Q: What is the target, and where does the binder sit?

A: It is a TFIIS-type domain-containing protein from an unclassified Prasinovirus, possibly just one domain. A 73-residue minibinder lies against a mostly helical site. All structures and binding effects here are computed predictions, not measurements.

Q: The target sequence is: MLSRQYTLEKYAELLSLPKEDTICINLEKSTYNTAIRRTNELGDVPSTENRFFVNRYKHTFLKIKHNLIHSPTLKERILSGELKPKSVLELSHQGLWPGGPYSKLLEENIRQNMKKDWVTNMINDPEYKGMFRCNRCKSYKTTFYQMQTRSADEPMTVFVTCHNCNSRWKS

The starting binder is: NEEIYGISKESVIFILAEYLLDAFPEKEIDEIEERAKEIYEKLGKKAILDYIVQNPEKSQEEIIRELIKLADN

Binder S11 rests on target P101, and binder E18 hydrogen-bonds to target H59 and H93. With S11K and E18Q, would the binder hold more firmly?

A: No, far less firmly, the prediction says. No reliable pose emerges, so contacts cannot explain the loss.

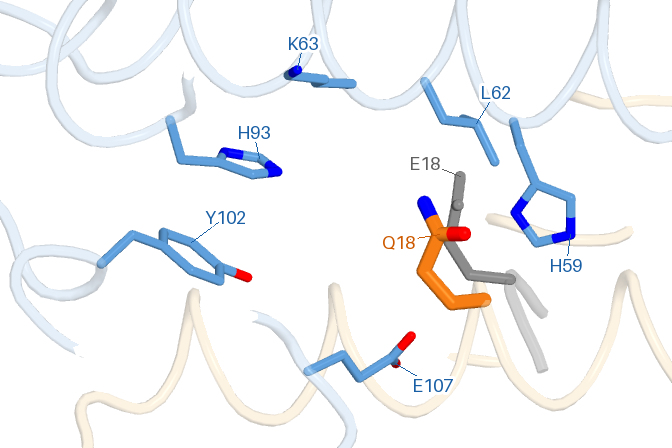
E18Q near target H59 and H93, with the old side chain gray, the new one orange and target residues blue. Throughout, dashed lines are the polar contacts of just the one model drawn; a bond that most other predictions lack is treated as absent in the text.

Q: Binder L49 grazes target L105. In which direction does L49M push binding, paired with E18K at the histidine contact?

A: Sharply downward in the prediction, again without a dependable pose. Both mutants so far remove the binder's acid at 18, suggesting that it matters.

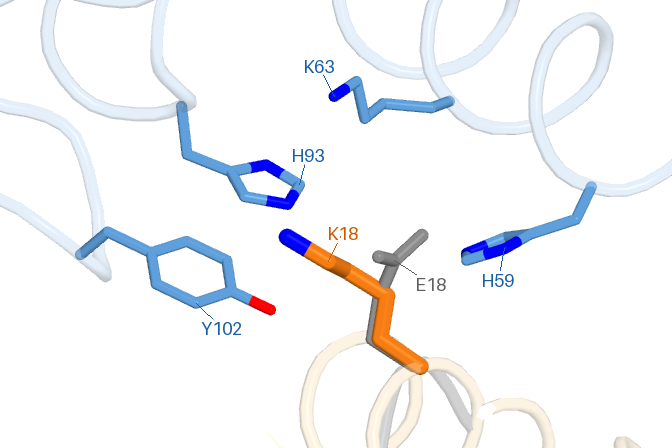
E18K laid onto the earlier pose, near target H59, K63 and H93.

Q: Binder I7 touches target P101, K104 and L105, and binder I15 touches target Y102. What is the expected affinity change for I7V with I15N?

A: A decrease. The binder sits differently, with V7 against target I110 and N15 against target L106. Shrinking one hydrophobic side chain and making another polar probably undermines the original fit.

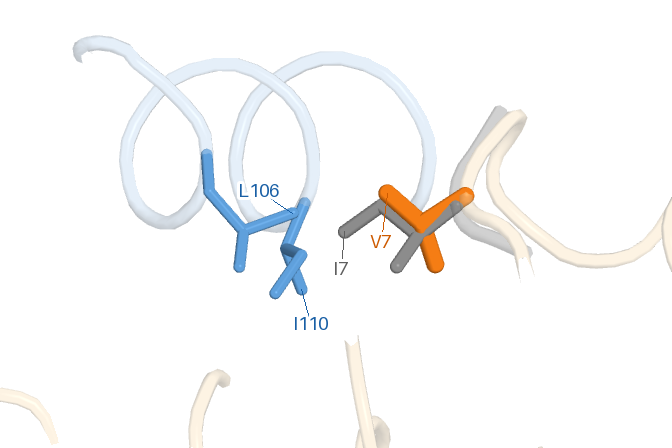
I7V near target L106 and I110, with the old binder laid onto the new pose.

Q: In the binder's first helix, S11 meets target P101 and L21 meets target H59. Do S11L and L21D make it less effective?

A: Yes, far less effective by prediction, with no trustworthy pose. Crowding at 11 or lost hydrophobic contact at 21 could be responsible.

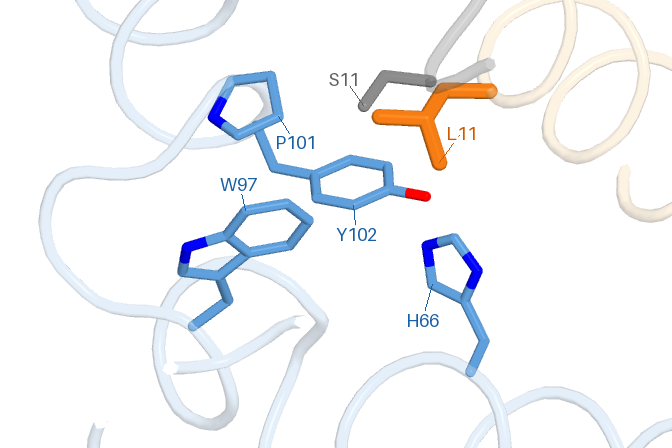
S11L beside target H66, W97, P101 and Y102.

Q: Binder loop residue E26 lies against target F52, and I52, in the binder's third helix, against target L105. Can E26I with I52K out-bind the start?

A: No, it is a predicted tie. Binder I26 only brushes target R51, N55 and K58, and binder K27 loses its backbone bond to target N55. Binder K52 still touches target L105, plausibly through lysine's hydrocarbon stem.

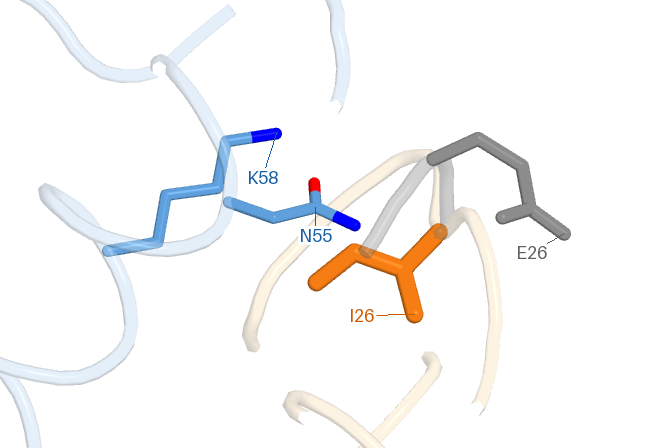
E26I near target N55 and K58, with the old binder laid onto the new pose.

Q: Binder D30 and L70, in the second and fourth helices, make no lasting target contact. Would D30E and L70I give a firmer hold?

A: Yes, the modelled hold is firmer, and this becomes the best design so far. Binder E30 just reaches target K58, while binder I70 still has no stable contact. The longer acid may help electrostatically, but such slight contact explains little.

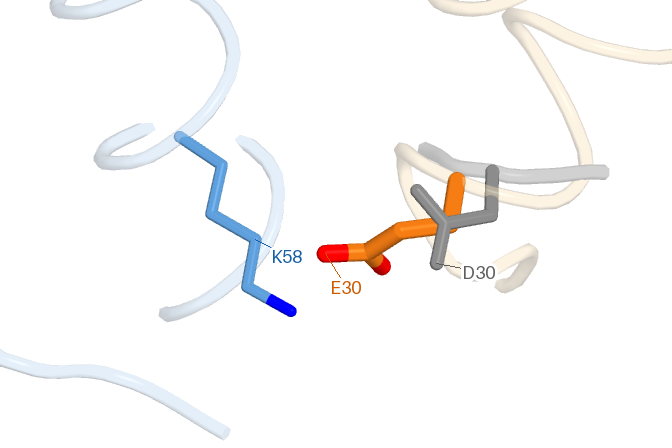
D30E beside target K58.

Q: From that design, which way do S11Y and L21N push binding, at the contacts with target P101 and H59?

A: Steeply downward, as computed. Binder Y11 touches target H66, W97 and P101, and binder N21 hydrogen-bonds to target H59. However, binder I7, F14 and I52 lose contact with target K104, Y102 and L105, respectively. The bulky ring may wedge the surfaces apart.

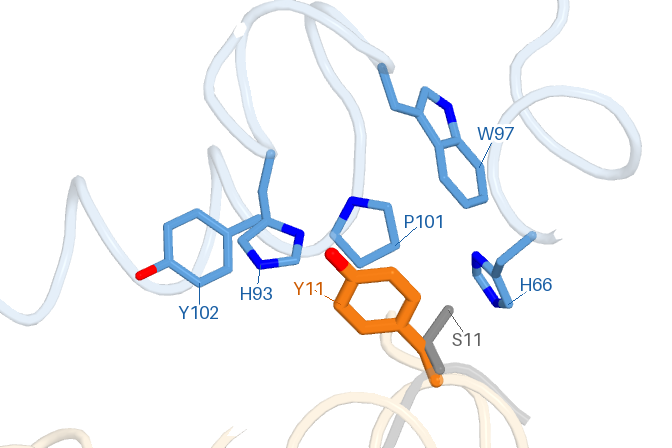
S11Y among target H66, W97 and P101.

Q: Binder G6 makes a backbone hydrogen bond to target K104, and binder I7 covers target P101, K104 and L105. What affinity change is expected from G6W with I7Q?

A: A large predicted decrease. The pose shifts, binder W6 finds no stable partner, and binder Q7 keeps only target P101. The loop may need glycine's flexibility, isoleucine's hydrophobic surface, or both.

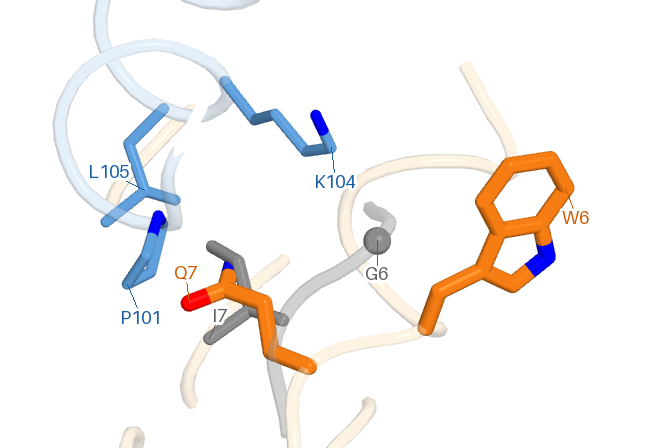
I7Q and G6W near target P101, K104 and L105.

Q: Binder Y5 leans on target E108, and binder E18 bonds to target H59 and H93. Do Y5N and E18V render the binder less effective?

A: Yes, much less effective in the model. Binder N5 loses the contact, and binder V18 touches target H59 without either hydrogen bond. Valine's side chain cannot accept such bonds, which again points to the acid, though Y5N may contribute.

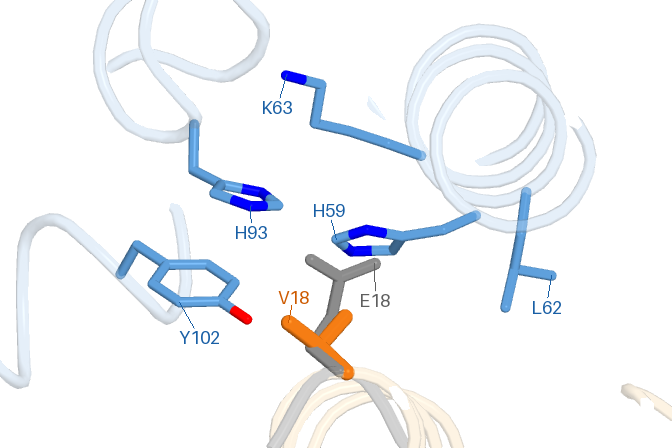
E18V near target H59, L62 and H93.

Q: Binder Y19 skims target Y102, and binder P56 rests on target N109. Can Y19I with P56S out-bind the best design so far?

A: No, the prediction is a tie. Binder I19 has no persistent contact, S56 only grazes target N109, and binder I52 leaves target L105. The replaced side chains seem to contribute little here.

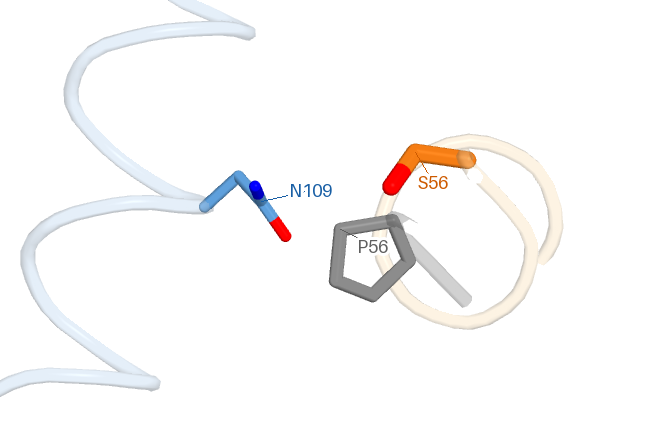
P56S beside target N109.

Q: Binder E10 brushes target H66 and H70, and binder E28 forms salt bridges with target R51 and K58. Would E10Y and E28Y tighten the hold?

A: No, the predicted hold is looser. Binder Y10 just touches target H66, and binder Y28 skims target R51 and N55. Losing the salt bridges is a likely cause, since tyrosine offers that basic patch no negative charge.

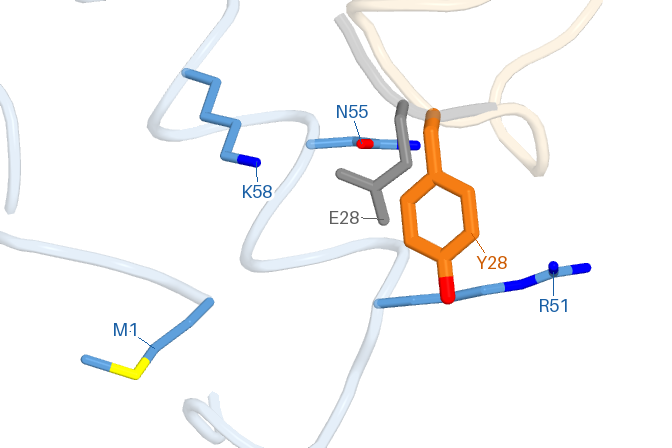
E28Y near target R51, N55 and K58.

Q: Binder I15 contacts target Y102, and binder L21 contacts target H59. Where do I15M and L21A push binding?

A: Nowhere; predicted binding stays put. Binder M15 reaches target Y102 and L105, and binder A21 still meets target H59. Extra packing around target L105 may offset binder F14's lost contacts with target K63, H93 and Y102.

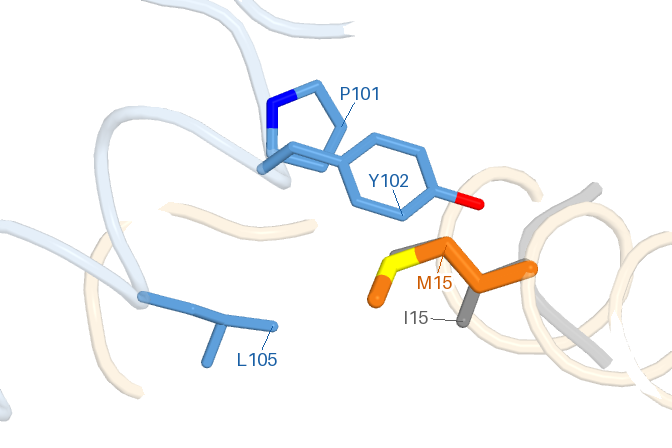
I15M near target P101, Y102 and L105.

Q: Binder N1 and E2 have no sustained target contact. What is the expected affinity change for N1P with E2S?

A: A predicted increase, and both changes carry forward. Binder S2 hydrogen-bonds to target E108, and binder I4 settles on target K104 and L105, while binder Y5 and G6 give up contacts. Removing an acid near target E108 may let the loop reposition, though proline's share is unknown.

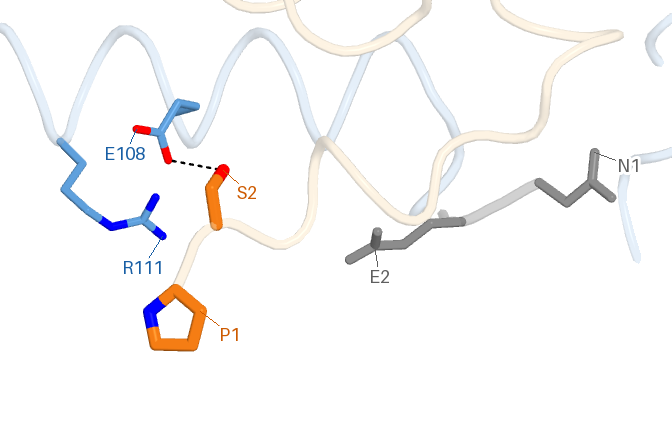
E2S and N1P near target E108 and R111, with the old binder laid onto the new pose.

Q: Binder E18 still bonds to target H59 and H93, and V53, in the binder's third helix, touches target E108. Can E18D with V53R out-bind the best design so far?

A: Yes, by a wide predicted margin, and both are kept. Binder D18 hydrogen-bonds to target H59 and Y102. Binder R53 forms a salt bridge with target E108 and lies along target Q112, while binder P56 gains a backbone bond to target N109. Adding a charge pair while retaining the acid probably helps, but neither change is isolated.

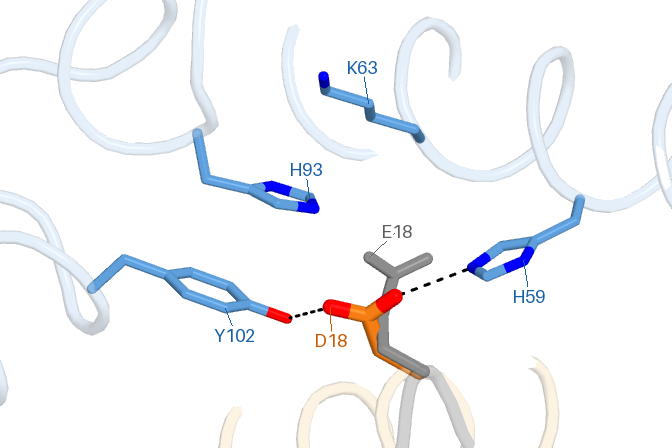
E18D among target H59, H93 and Y102.

Q: Binder I4 touches target K104, L105 and E108, and binder R53 has that salt bridge. Do I4L and R53I make the binder less effective?

A: Yes, less effective as modelled. Both new side chains touch only target E108, which loses the salt bridge and its hydrogen bond to binder S2. Hydrocarbon probably suits this acid less well than polar partners do.

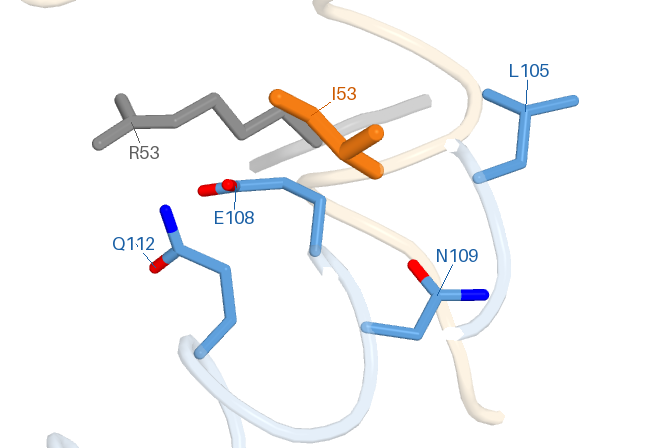
R53I near target L105, E108 and Q112.

Q: Which design comes out best overall?

A: The one carrying N1P, E2S, E18D, D30E, V53R and L70I. It is predicted to bind far better than the start, with a confidently modelled interface.

Its sequence is: PSEIYGISKESVIFILADYLLDAFPEKEIEEIEERAKEIYEKLGKKAILDYIRQNPEKSQEEIIRELIKIADN

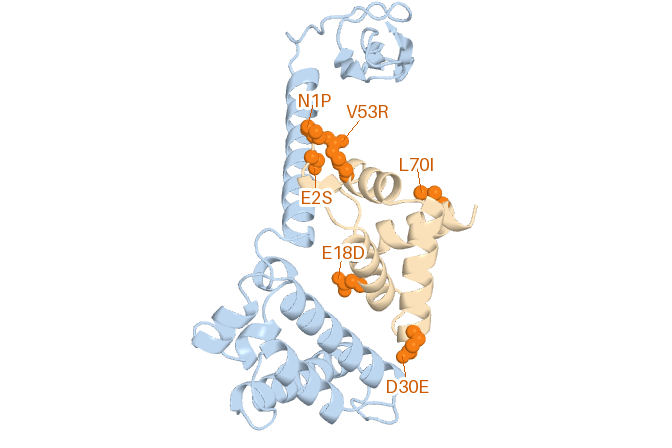
The final complex, with the target pale blue, the binder pale orange and side chains that differ from the start as orange spheres.

Q: What does this target want from a binder?

A: The predictions favor hydrophobic side chains at binder positions 4, 7, 14 and 15, covering target P101, Y102, L105 and their neighbors. They also favor an acid at binder 18 facing target H59, with arginine at 53 and serine at 2 facing target E108. The binder's backbone at 25 to 27 bonds to target R51 and N55, and an acid at binder 28 seems worth keeping.

They disfavor enlarging binder S11, removing the acid at 18, or placing polar amides at 7 or 15. Because every mutant combines two changes, each of these single-position preferences remains an inference.